# Nanobody swaps against the toxin-family ribonuclease VapC

The target is a bacterial protein, ribonuclease VapC.

Target sequence: MIVLDTSVISEIFRPSPEPRVVEWLVSLTGDVAITSIALAELLAGVRRLPDGRRKDELAQRIGEAIAPYRGSRSVLAFDDDAAERYAEVLVSREAAGAPVGTAEAQIAAICLAHGATCATRNVKDFQHTGVELVDPWKGDA

Starting nanobody, with residues counted straight along the chain: QVQLVESGGGLVQAGGSLRLSCAASGSIKNFFAMGWYRQAPGKQRELVAAILMNVVYFYADSVKGRFTLSRDNAKNTVYLQMNSLKPEDTAVYYCNVRSPSSYWGQGTQVTVSS

Computed backbone of the complex, before any changes:
């Protein structure tokens, strides 16, 4: 299972997405999911835009892209198993002397609970969490 | 299980046009990705164009402005309109869809003469 973090999902909606990232996404052969945390970040980001055409168009595009996954097991919740992994993540990052943001720790915890690899541009934000990482921009696909 | 059948390939003069079709045996709505790859003799298969998450259209730099990807959900068909064809576009073209398994067509030959 590959979990896409917010940085990877957001790239798809840019006017000119990085070709290497798109090629990597098209090449995926296993299950693809997002976290409820990444979904919340996307929806909040749209709501923060000034009212107008850009906001309306982006909201529609994100809604269309996500709609197939809302009715499936491809949006992963922060549940009680993820809460146990979250405690492990916090302790591991503290031991490494590398503070972690709440959203990153929650995403890592969800990935650990599912045995998933996390695809992210921000590999440093997830180091020492125990989660398997892939950076689609590096061409290590 | 999805089966894909490509058609519309052939021989065409440089500067000409072809329209490739990919008919699916089932619904193509809500695939994670769908599109076209090509493979020239002695070369690796390369991505030509794709629809990602229903809303993002991607084109390789070599085909931007010349090729247009589209779909007809009622016919479960994906199209590649190829305009201003060049000899370097000569290849076998493969349709691909992904949801979550990857499905490939048999390929259709496109040959562009100078």

Every structure and every binding effect described here comes from computation; nothing was measured in a lab.

## Round 1: tyrosine in place of Phe32, proline in place of Phe58

The effect of tyrosine in place of Phe32 plus proline in place of Phe58 on predicted binding, judged against the current lead (here the starting nanobody), is a large reduction. In the lead, Phe32 in CDR1 sits against the target's Leu25 and Val32, while Phe58 in CDR2 covers the target's Val22 and Glu23. With both swaps in, neither new side chain settles into a reliable position. Proline's lack of an aromatic ring may matter, but the pair can't be separated. The starting nanobody stays in front.

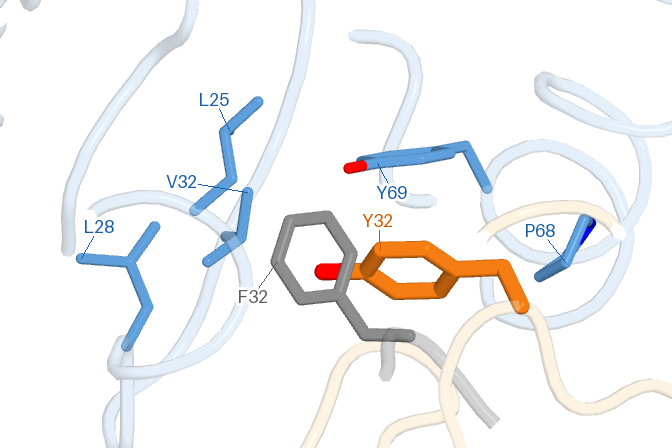
Tyrosine in place of Phe32, with the old side chain gray, the new one orange and the target's Leu25, Leu28, Val32, Pro68 and Tyr69 blue. Dashes in these pictures mark polar contacts in a single prediction; the text goes by what most predictions agree on, which may be fewer bonds.

## Round 2: aspartate in place of Ser99

Aspartate in place of Ser99 is likely, relative to the current lead, beneficial for binding the target. Ser99, in CDR3, has no lasting contact with the target. Asp99 forms a salt bridge with the target's Arg73, and that pairing of opposite charges probably explains the predicted gain. The swap is carried forward, so the lead now has Asp99.

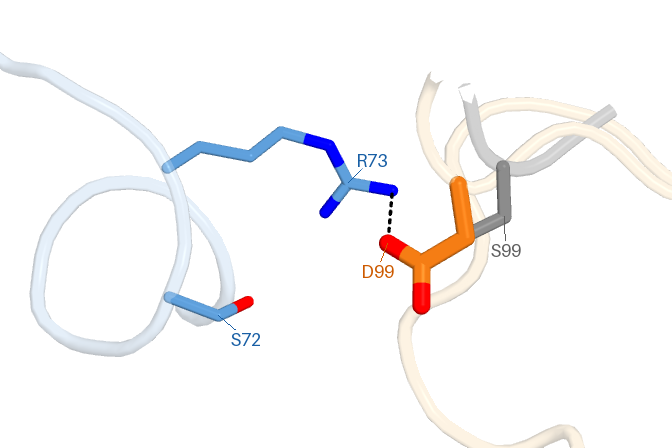
Aspartate in place of Ser99, shown with the target's Ser72 and Arg73.

## Round 3: leucine in place of Phe32, isoleucine in place of Pro100

It is binding to the target that is assessed for the variant with leucine in place of Phe32 and isoleucine in place of Pro100; it is predicted to bind far less strongly than the current lead. Phe32 starts out against the target's Leu25 and Val32, and Pro100 in CDR3 against the target's Gly30 and Asp31. Neither replacement finds a dependable placement. Leucine is greasy but not aromatic, which may be part of the trouble, though the two swaps came together. The lead is unchanged.

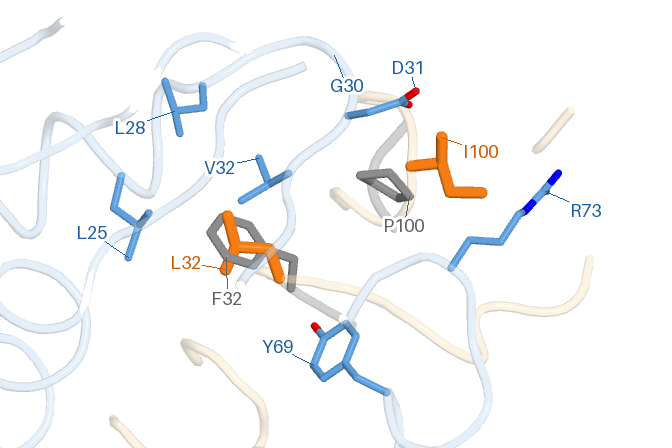
Leucine in place of Phe32 and isoleucine in place of Pro100, shown with the target's Leu25, Leu28, Gly30, Asp31, Val32, Tyr69 and Arg73.

## Round 4: valine in place of Leu52

Modelling suggests that, upon putting valine in place of Leu52, the binder loses a great deal of affinity for the target. Leu52, in CDR2, nestles among the target's Val22, Leu25 and Val26. Val52 keeps only a faint touch on Val26. Elsewhere, the binder's Ala50 lets go of the target's Val26 and Pro100 of its Asp31, while Val55 picks up Glu64. Valine is the smaller side chain, so it probably fills this greasy patch poorly. Leu52 stays.

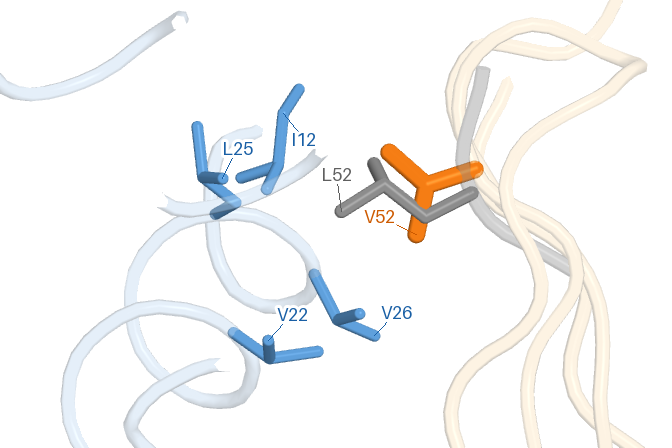
Valine in place of Leu52, shown with the target's Ile12, Val22, Leu25 and Val26.

## Round 5: proline in place of Asn30, leucine in place of Phe32

All told, the variant with proline in place of Asn30 and leucine in place of Phe32 is predicted to bind the target much more weakly. Asn30, in CDR1, rests on the target's Pro68 and its backbone hydrogen-bonds to the target's Arg73. Pro30 still rests on Pro68 but loses that bond. Leu32 still reaches the target's Val32 but gives up Leu25. Both losses could contribute, and nothing here divides the blame. The lead carries on as it was.

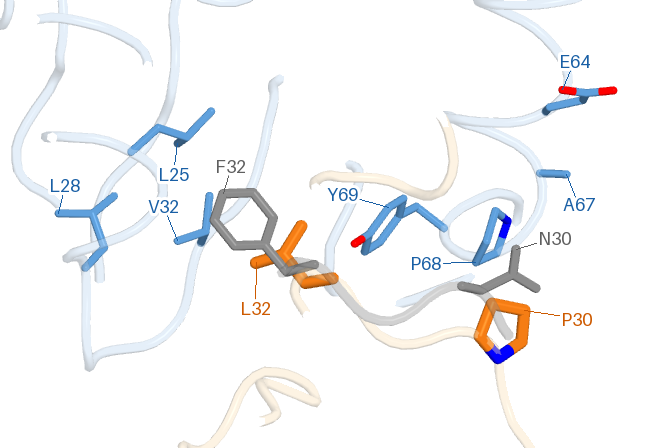
Proline in place of Asn30 and leucine in place of Phe32, shown with the target's Leu25, Leu28, Val32, Glu64, Ala67, Pro68 and Tyr69.

## Round 6: leucine in place of Arg98

The effect of leucine in place of Arg98 on predicted binding, judged against the current lead, is a reduction. Arg98, in CDR3, uses its side chain to hydrogen-bond to the target's backbone at Val26 and Leu28, and also lies against Leu28. Leu98 keeps only the contact with Leu28. A greasy side chain can't hydrogen-bond, which likely accounts for the drop. Around it, the binder's Phe32 gains the target's Leu4 and Ala50 loses Val26. Arg98 remains for now.

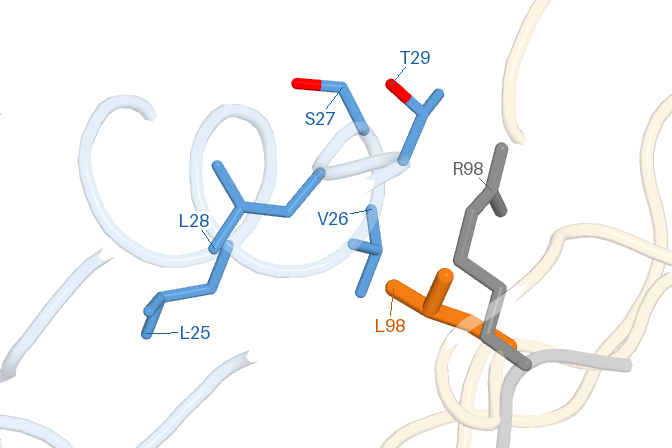
Leucine in place of Arg98, shown with the target's Leu25, Val26, Ser27, Leu28 and Thr29.

## Round 7: asparagine in place of Arg98

Asparagine in place of Arg98 is likely, relative to the current lead, beneficial for binding the target. Asn98 keeps the side-chain hydrogen bonds to the target's backbone at Val26 and Leu28, though not the packing against Leu28. Nearby, the backbones of the binder's Pro100 and the target's Gly30 now hydrogen-bond to each other. A smaller, uncharged polar side chain seems to suit this spot better. The lead now has Asn98 along with Asp99.

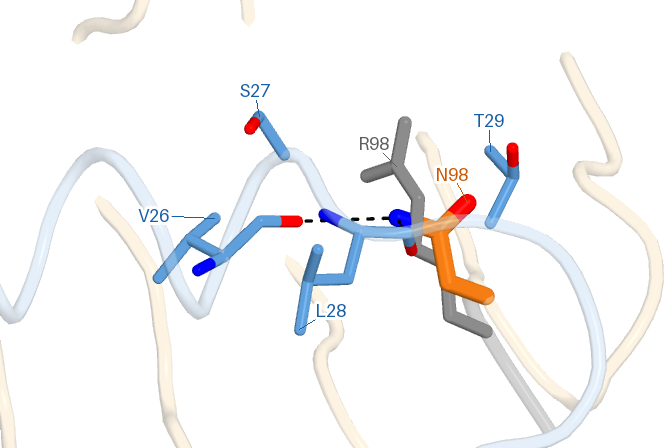
Asparagine in place of Arg98, shown with the target's Val26, Ser27, Leu28 and Thr29.

## Round 8: leucine in place of Val56, glycine in place of Ser101

It is binding to the target that is assessed for the variant with leucine in place of Val56 and glycine in place of Ser101; it is predicted to bind more strongly than the current lead. Val56, in CDR2, touches the target's Ile12 and Val22; the larger Leu56 keeps both and adds Pro17. In CDR3, Ser101 has no lasting contact, and Gly101 only grazes the target's Thr29. The binder's Ser102 now also meets Thr29, while Pro100 loses its contacts with Gly30. Extra greasy contact from Leu56 may help, but glycine's share is unknown. Both swaps join the lead.

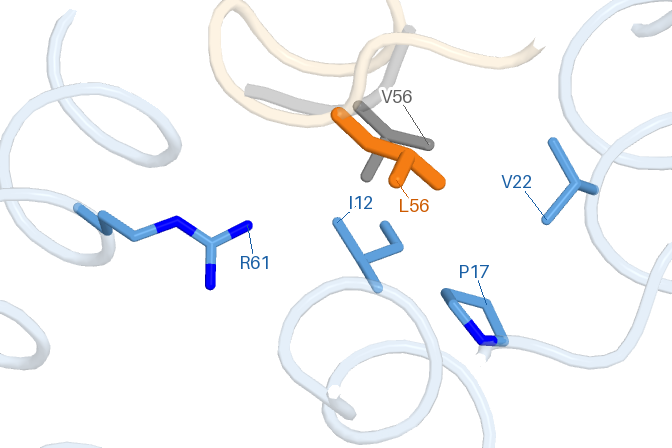
Leucine in place of Val56, shown with the target's Ile12, Pro17, Val22 and Arg61.

## Round 9: arginine in place of Asn98, glutamate in place of Asp99

Modelling suggests that, upon putting arginine in place of Asn98 and glutamate in place of Asp99, the binder loses a great deal of affinity for the target. Asn98 in the lead hydrogen-bonds to the target's backbone at Val26 and sits on Leu28; Arg98 bonds to the backbone at both. Glu99 gives up the salt bridge with the target's Arg73, touching Thr29 and Gly30 instead, with a hydrogen bond to Gly30's backbone. It also lies near the target's Asp31, and that like charge may hurt. This pair alone can't say which swap costs more. The lead holds.

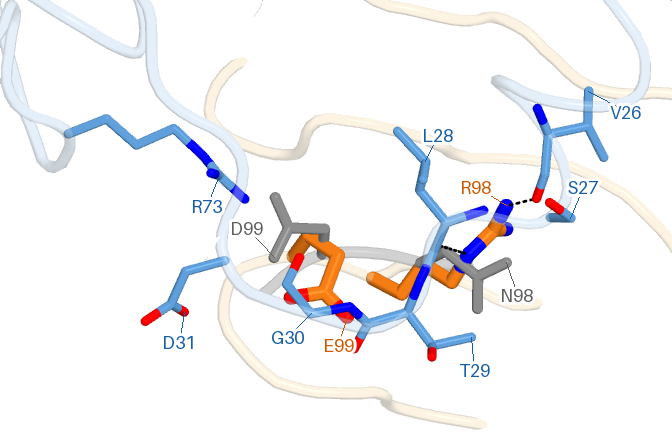
Arginine in place of Asn98 and glutamate in place of Asp99, shown with the target's Val26, Ser27, Leu28, Thr29, Gly30, Asp31 and Arg73.

## Round 10: tryptophan in place of Phe32

All told, the variant with tryptophan in place of Phe32 is predicted to bind the target about as well as the current lead. Phe32 lies against the target's Leu25, Leu28 and Val32. Trp32 keeps all three and adds a side-chain hydrogen bond to Leu25's backbone, while the binder's Met53 gains the target's Ile9. Another large aromatic probably does much the same job, though the contacts don't show why the extras bring no gain. Phe32 stays in the lead.

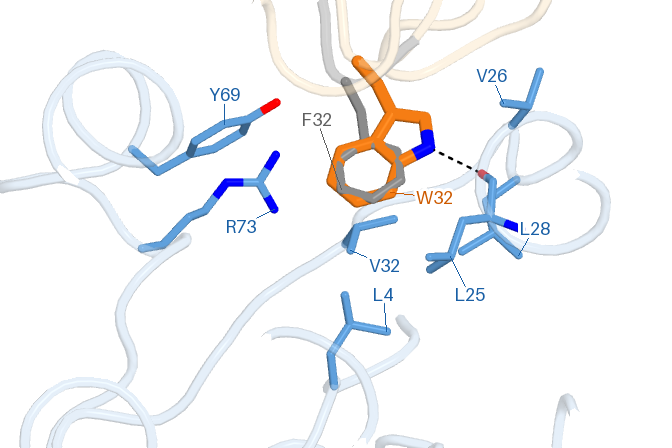
Tryptophan in place of Phe32, shown with the target's Leu4, Leu25, Val26, Leu28, Val32, Tyr69 and Arg73.

## Round 11: valine in place of Asn98

The effect of valine in place of Asn98 on predicted binding, judged against the current lead, is a reduction. Asn98's hydrogen bond to the target's backbone at Val26 disappears, and Val98 merely brushes Val26 and Leu28. The binder's Val55 also trades the target's Glu64 for Phe13. As with leucine here, the likely problem is a side chain that can't hydrogen-bond. Asn98 is kept.

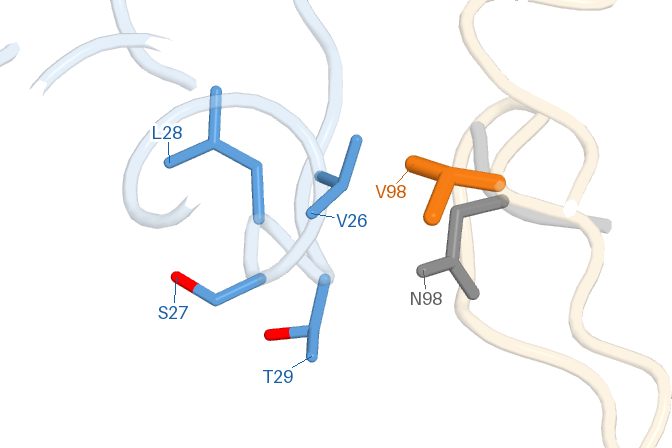
Valine in place of Asn98, shown with the target's Val26, Ser27, Leu28 and Thr29.

## Round 12: tyrosine in place of Asn30, serine in place of Asp99

Tyrosine in place of Asn30 together with serine in place of Asp99 is likely, relative to the current lead, roughly neutral for binding the target. Asn30 only skims the target's Pro68 and Arg73, whereas Tyr30 sits firmly on Pro68 and Tyr69. Ser99 loses the salt bridge with Arg73 but meets Thr29 and hydrogen-bonds to Gly30's backbone. The binder's Met53 also reaches the target's Ile9. The new contacts may offset the lost charge pairing, but the swaps aren't tested apart. The lead doesn't change.

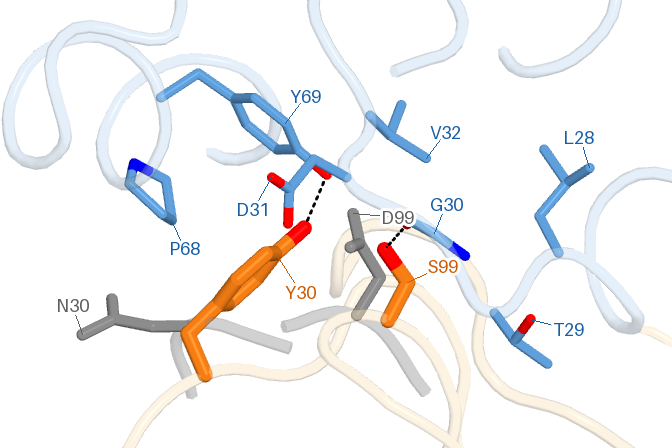
Tyrosine in place of Asn30 and serine in place of Asp99, shown with the target's Leu28, Thr29, Gly30, Asp31, Val32, Pro68 and Tyr69.

## Round 13: tyrosine in place of Asp99

It is binding to the target that is assessed for the variant with tyrosine in place of Asp99; it is predicted to bind about as strongly as the current lead. The salt bridge with the target's Arg73 goes. In exchange, Tyr99 lies against the target's Asp31, Val32 and Tyr69, and hydrogen-bonds to Val32's backbone and to Ser74. A large aromatic with a polar end can plausibly make up for the lost charge pair. Asp99 remains in the lead.

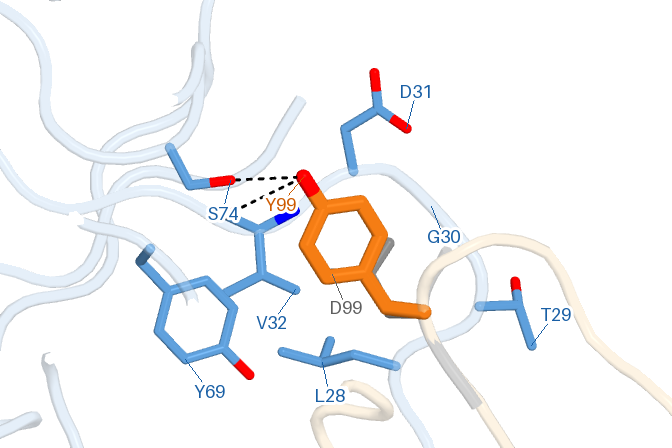
Tyrosine in place of Asp99, shown with the target's Leu28, Thr29, Gly30, Asp31, Val32, Tyr69 and Ser74.

## Round 14: valine in place of Phe58

Modelling suggests that, upon putting valine in place of Phe58, the binder loses affinity for the target. Phe58 spans the target's Pro19, Val22 and Glu23; Val58 holds on to Val22 alone. Valine is greasy too, so its smaller size is the likely culprit. Phe58 stays.

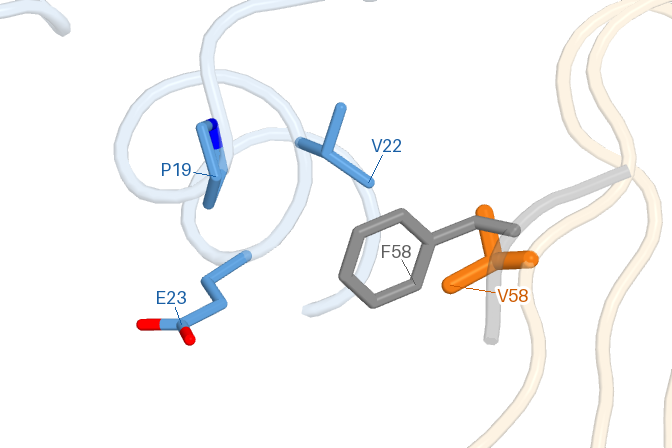
Valine in place of Phe58, shown with the target's Pro19, Val22 and Glu23.

## Round 15: arginine in place of Asn98

All told, the variant with arginine in place of Asn98 is predicted to bind the target much more weakly. This is one half of the earlier arginine and glutamate pair, now on its own, and it is enough for a large predicted loss. Arg98 actually hydrogen-bonds to more of the target's backbone, at Val26, Ser27 and Leu28. Meanwhile the binder's Ala33 loses the target's Val26, Leu47 loses Glu23 and Phe58 loses Pro19. Perhaps the bulkier side chain disturbs its surroundings. Asn98 is retained.

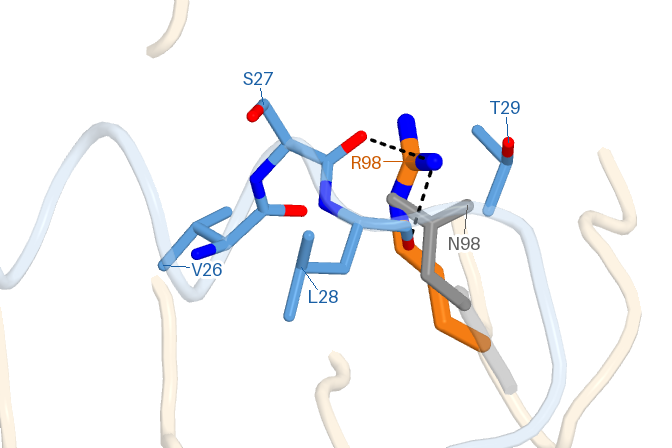
Arginine in place of Asn98, shown with the target's Val26, Ser27, Leu28 and Thr29.

## Round 16: histidine in place of Ser102

The effect of histidine in place of Ser102 on predicted binding, judged against the current lead, is close to neutral. Ser102, in CDR3, touches the target's Thr29. His102 keeps that, adds Ser27, and hydrogen-bonds to the target's backbone at Val26, Ser27 and Leu28; the binder's Val55 also gains Phe13. The contacts don't explain why so many additions bring no clear benefit. Ser102 stays in the lead.

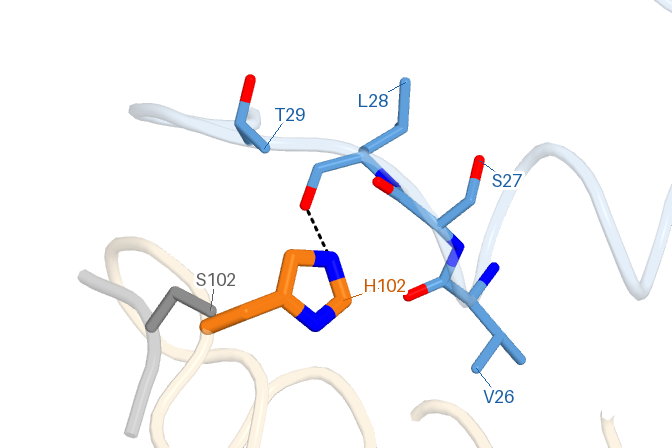
Histidine in place of Ser102, shown with the target's Val26, Ser27, Leu28 and Thr29.

## Round 17: isoleucine in place of Met53

Isoleucine in place of Met53 is likely, relative to the current lead, detrimental to binding the target. Met53, in CDR2, touches the target's Ile12, Ala65 and Tyr69. Ile53 keeps the first two but misses Tyr69. Both side chains are greasy, so the shorter reach of isoleucine is the probable reason. Met53 is kept.

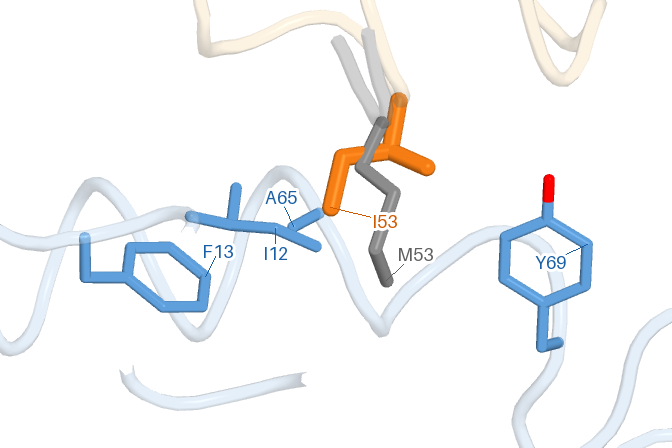
Isoleucine in place of Met53, shown with the target's Ile12, Phe13, Ala65 and Tyr69.

## Round 18: glutamate in place of Val55

It is binding to the target that is assessed for the variant with glutamate in place of Val55; it is predicted to bind less strongly than the current lead. Val55, in CDR2, lies against the target's Arg61, Glu64 and Ala65. Glu55 makes a salt bridge with Arg61, but its charge also sits near Glu64, and it loses Ala65. Repulsion from Glu64 may outweigh the attraction. Val55 stays.

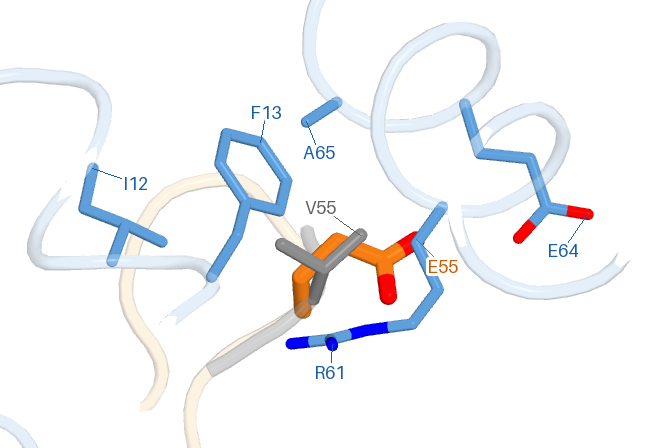
Glutamate in place of Val55, shown with the target's Ile12, Phe13, Arg61, Glu64 and Ala65.

## Where the lead ends up

The best design overall is the lead from Round 8, which differs from the starting nanobody by Leu56, Asn98, Asp99 and Gly101. It is predicted to bind far more strongly than the start.

Final sequence: QVQLVESGGGLVQAGGSLRLSCAASGSIKNFFAMGWYRQAPGKQRELVAAILMNVLYFYADSVKGRFTLSRDNAKNTVYLQMNSLKPEDTAVYYCNVNDPGSYWGQGTQVTVSS

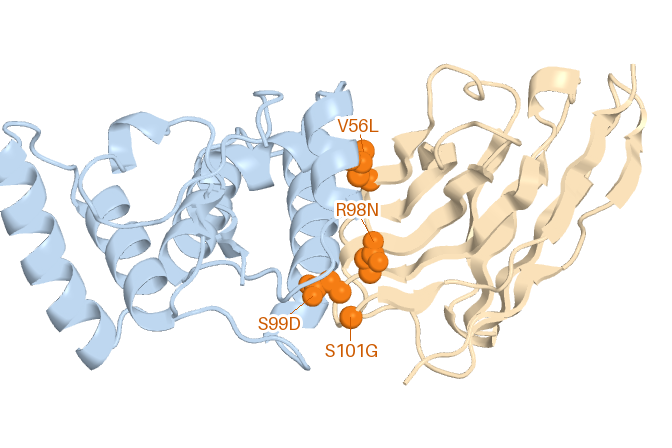
The whole final complex, with the target pale blue, the binder pale orange and the side chains that differ from the start as orange spheres.

## What this target wants from a binder

The predictions favor a greasy CDR2 surface with well-sized side chains. Leucine at binder position 52 matters most clearly, since valine there costs a lot. Methionine at 53 beats isoleucine, and phenylalanine at 58 beats valine. Valine at 55 beats glutamate, so avoid a negative charge near the target's Glu64. Leucine at 56 looks promising, but its gain is shared with Gly101.

At position 32, keep a large aromatic: phenylalanine and tryptophan come out about even. Leucine and tyrosine appear there only in losing pairs, so their own cost is uncertain.

Position 98 wants a compact, uncharged side chain that can hydrogen-bond to the target's backbone around Val26. Asparagine does better than arginine, leucine or valine.

Position 99 is more flexible. Aspartate, facing the target's Arg73, improves on serine, and tyrosine does about as well by other contacts. Glutamate was tried only alongside the harmful Arg98, so its own effect is open. Position 102 accepts serine or histidine.

Finally, more contacts don't guarantee stronger predicted binding. Arg98 adds hydrogen bonds and still loses badly, so check what a swap does to its neighbors as well as what it touches.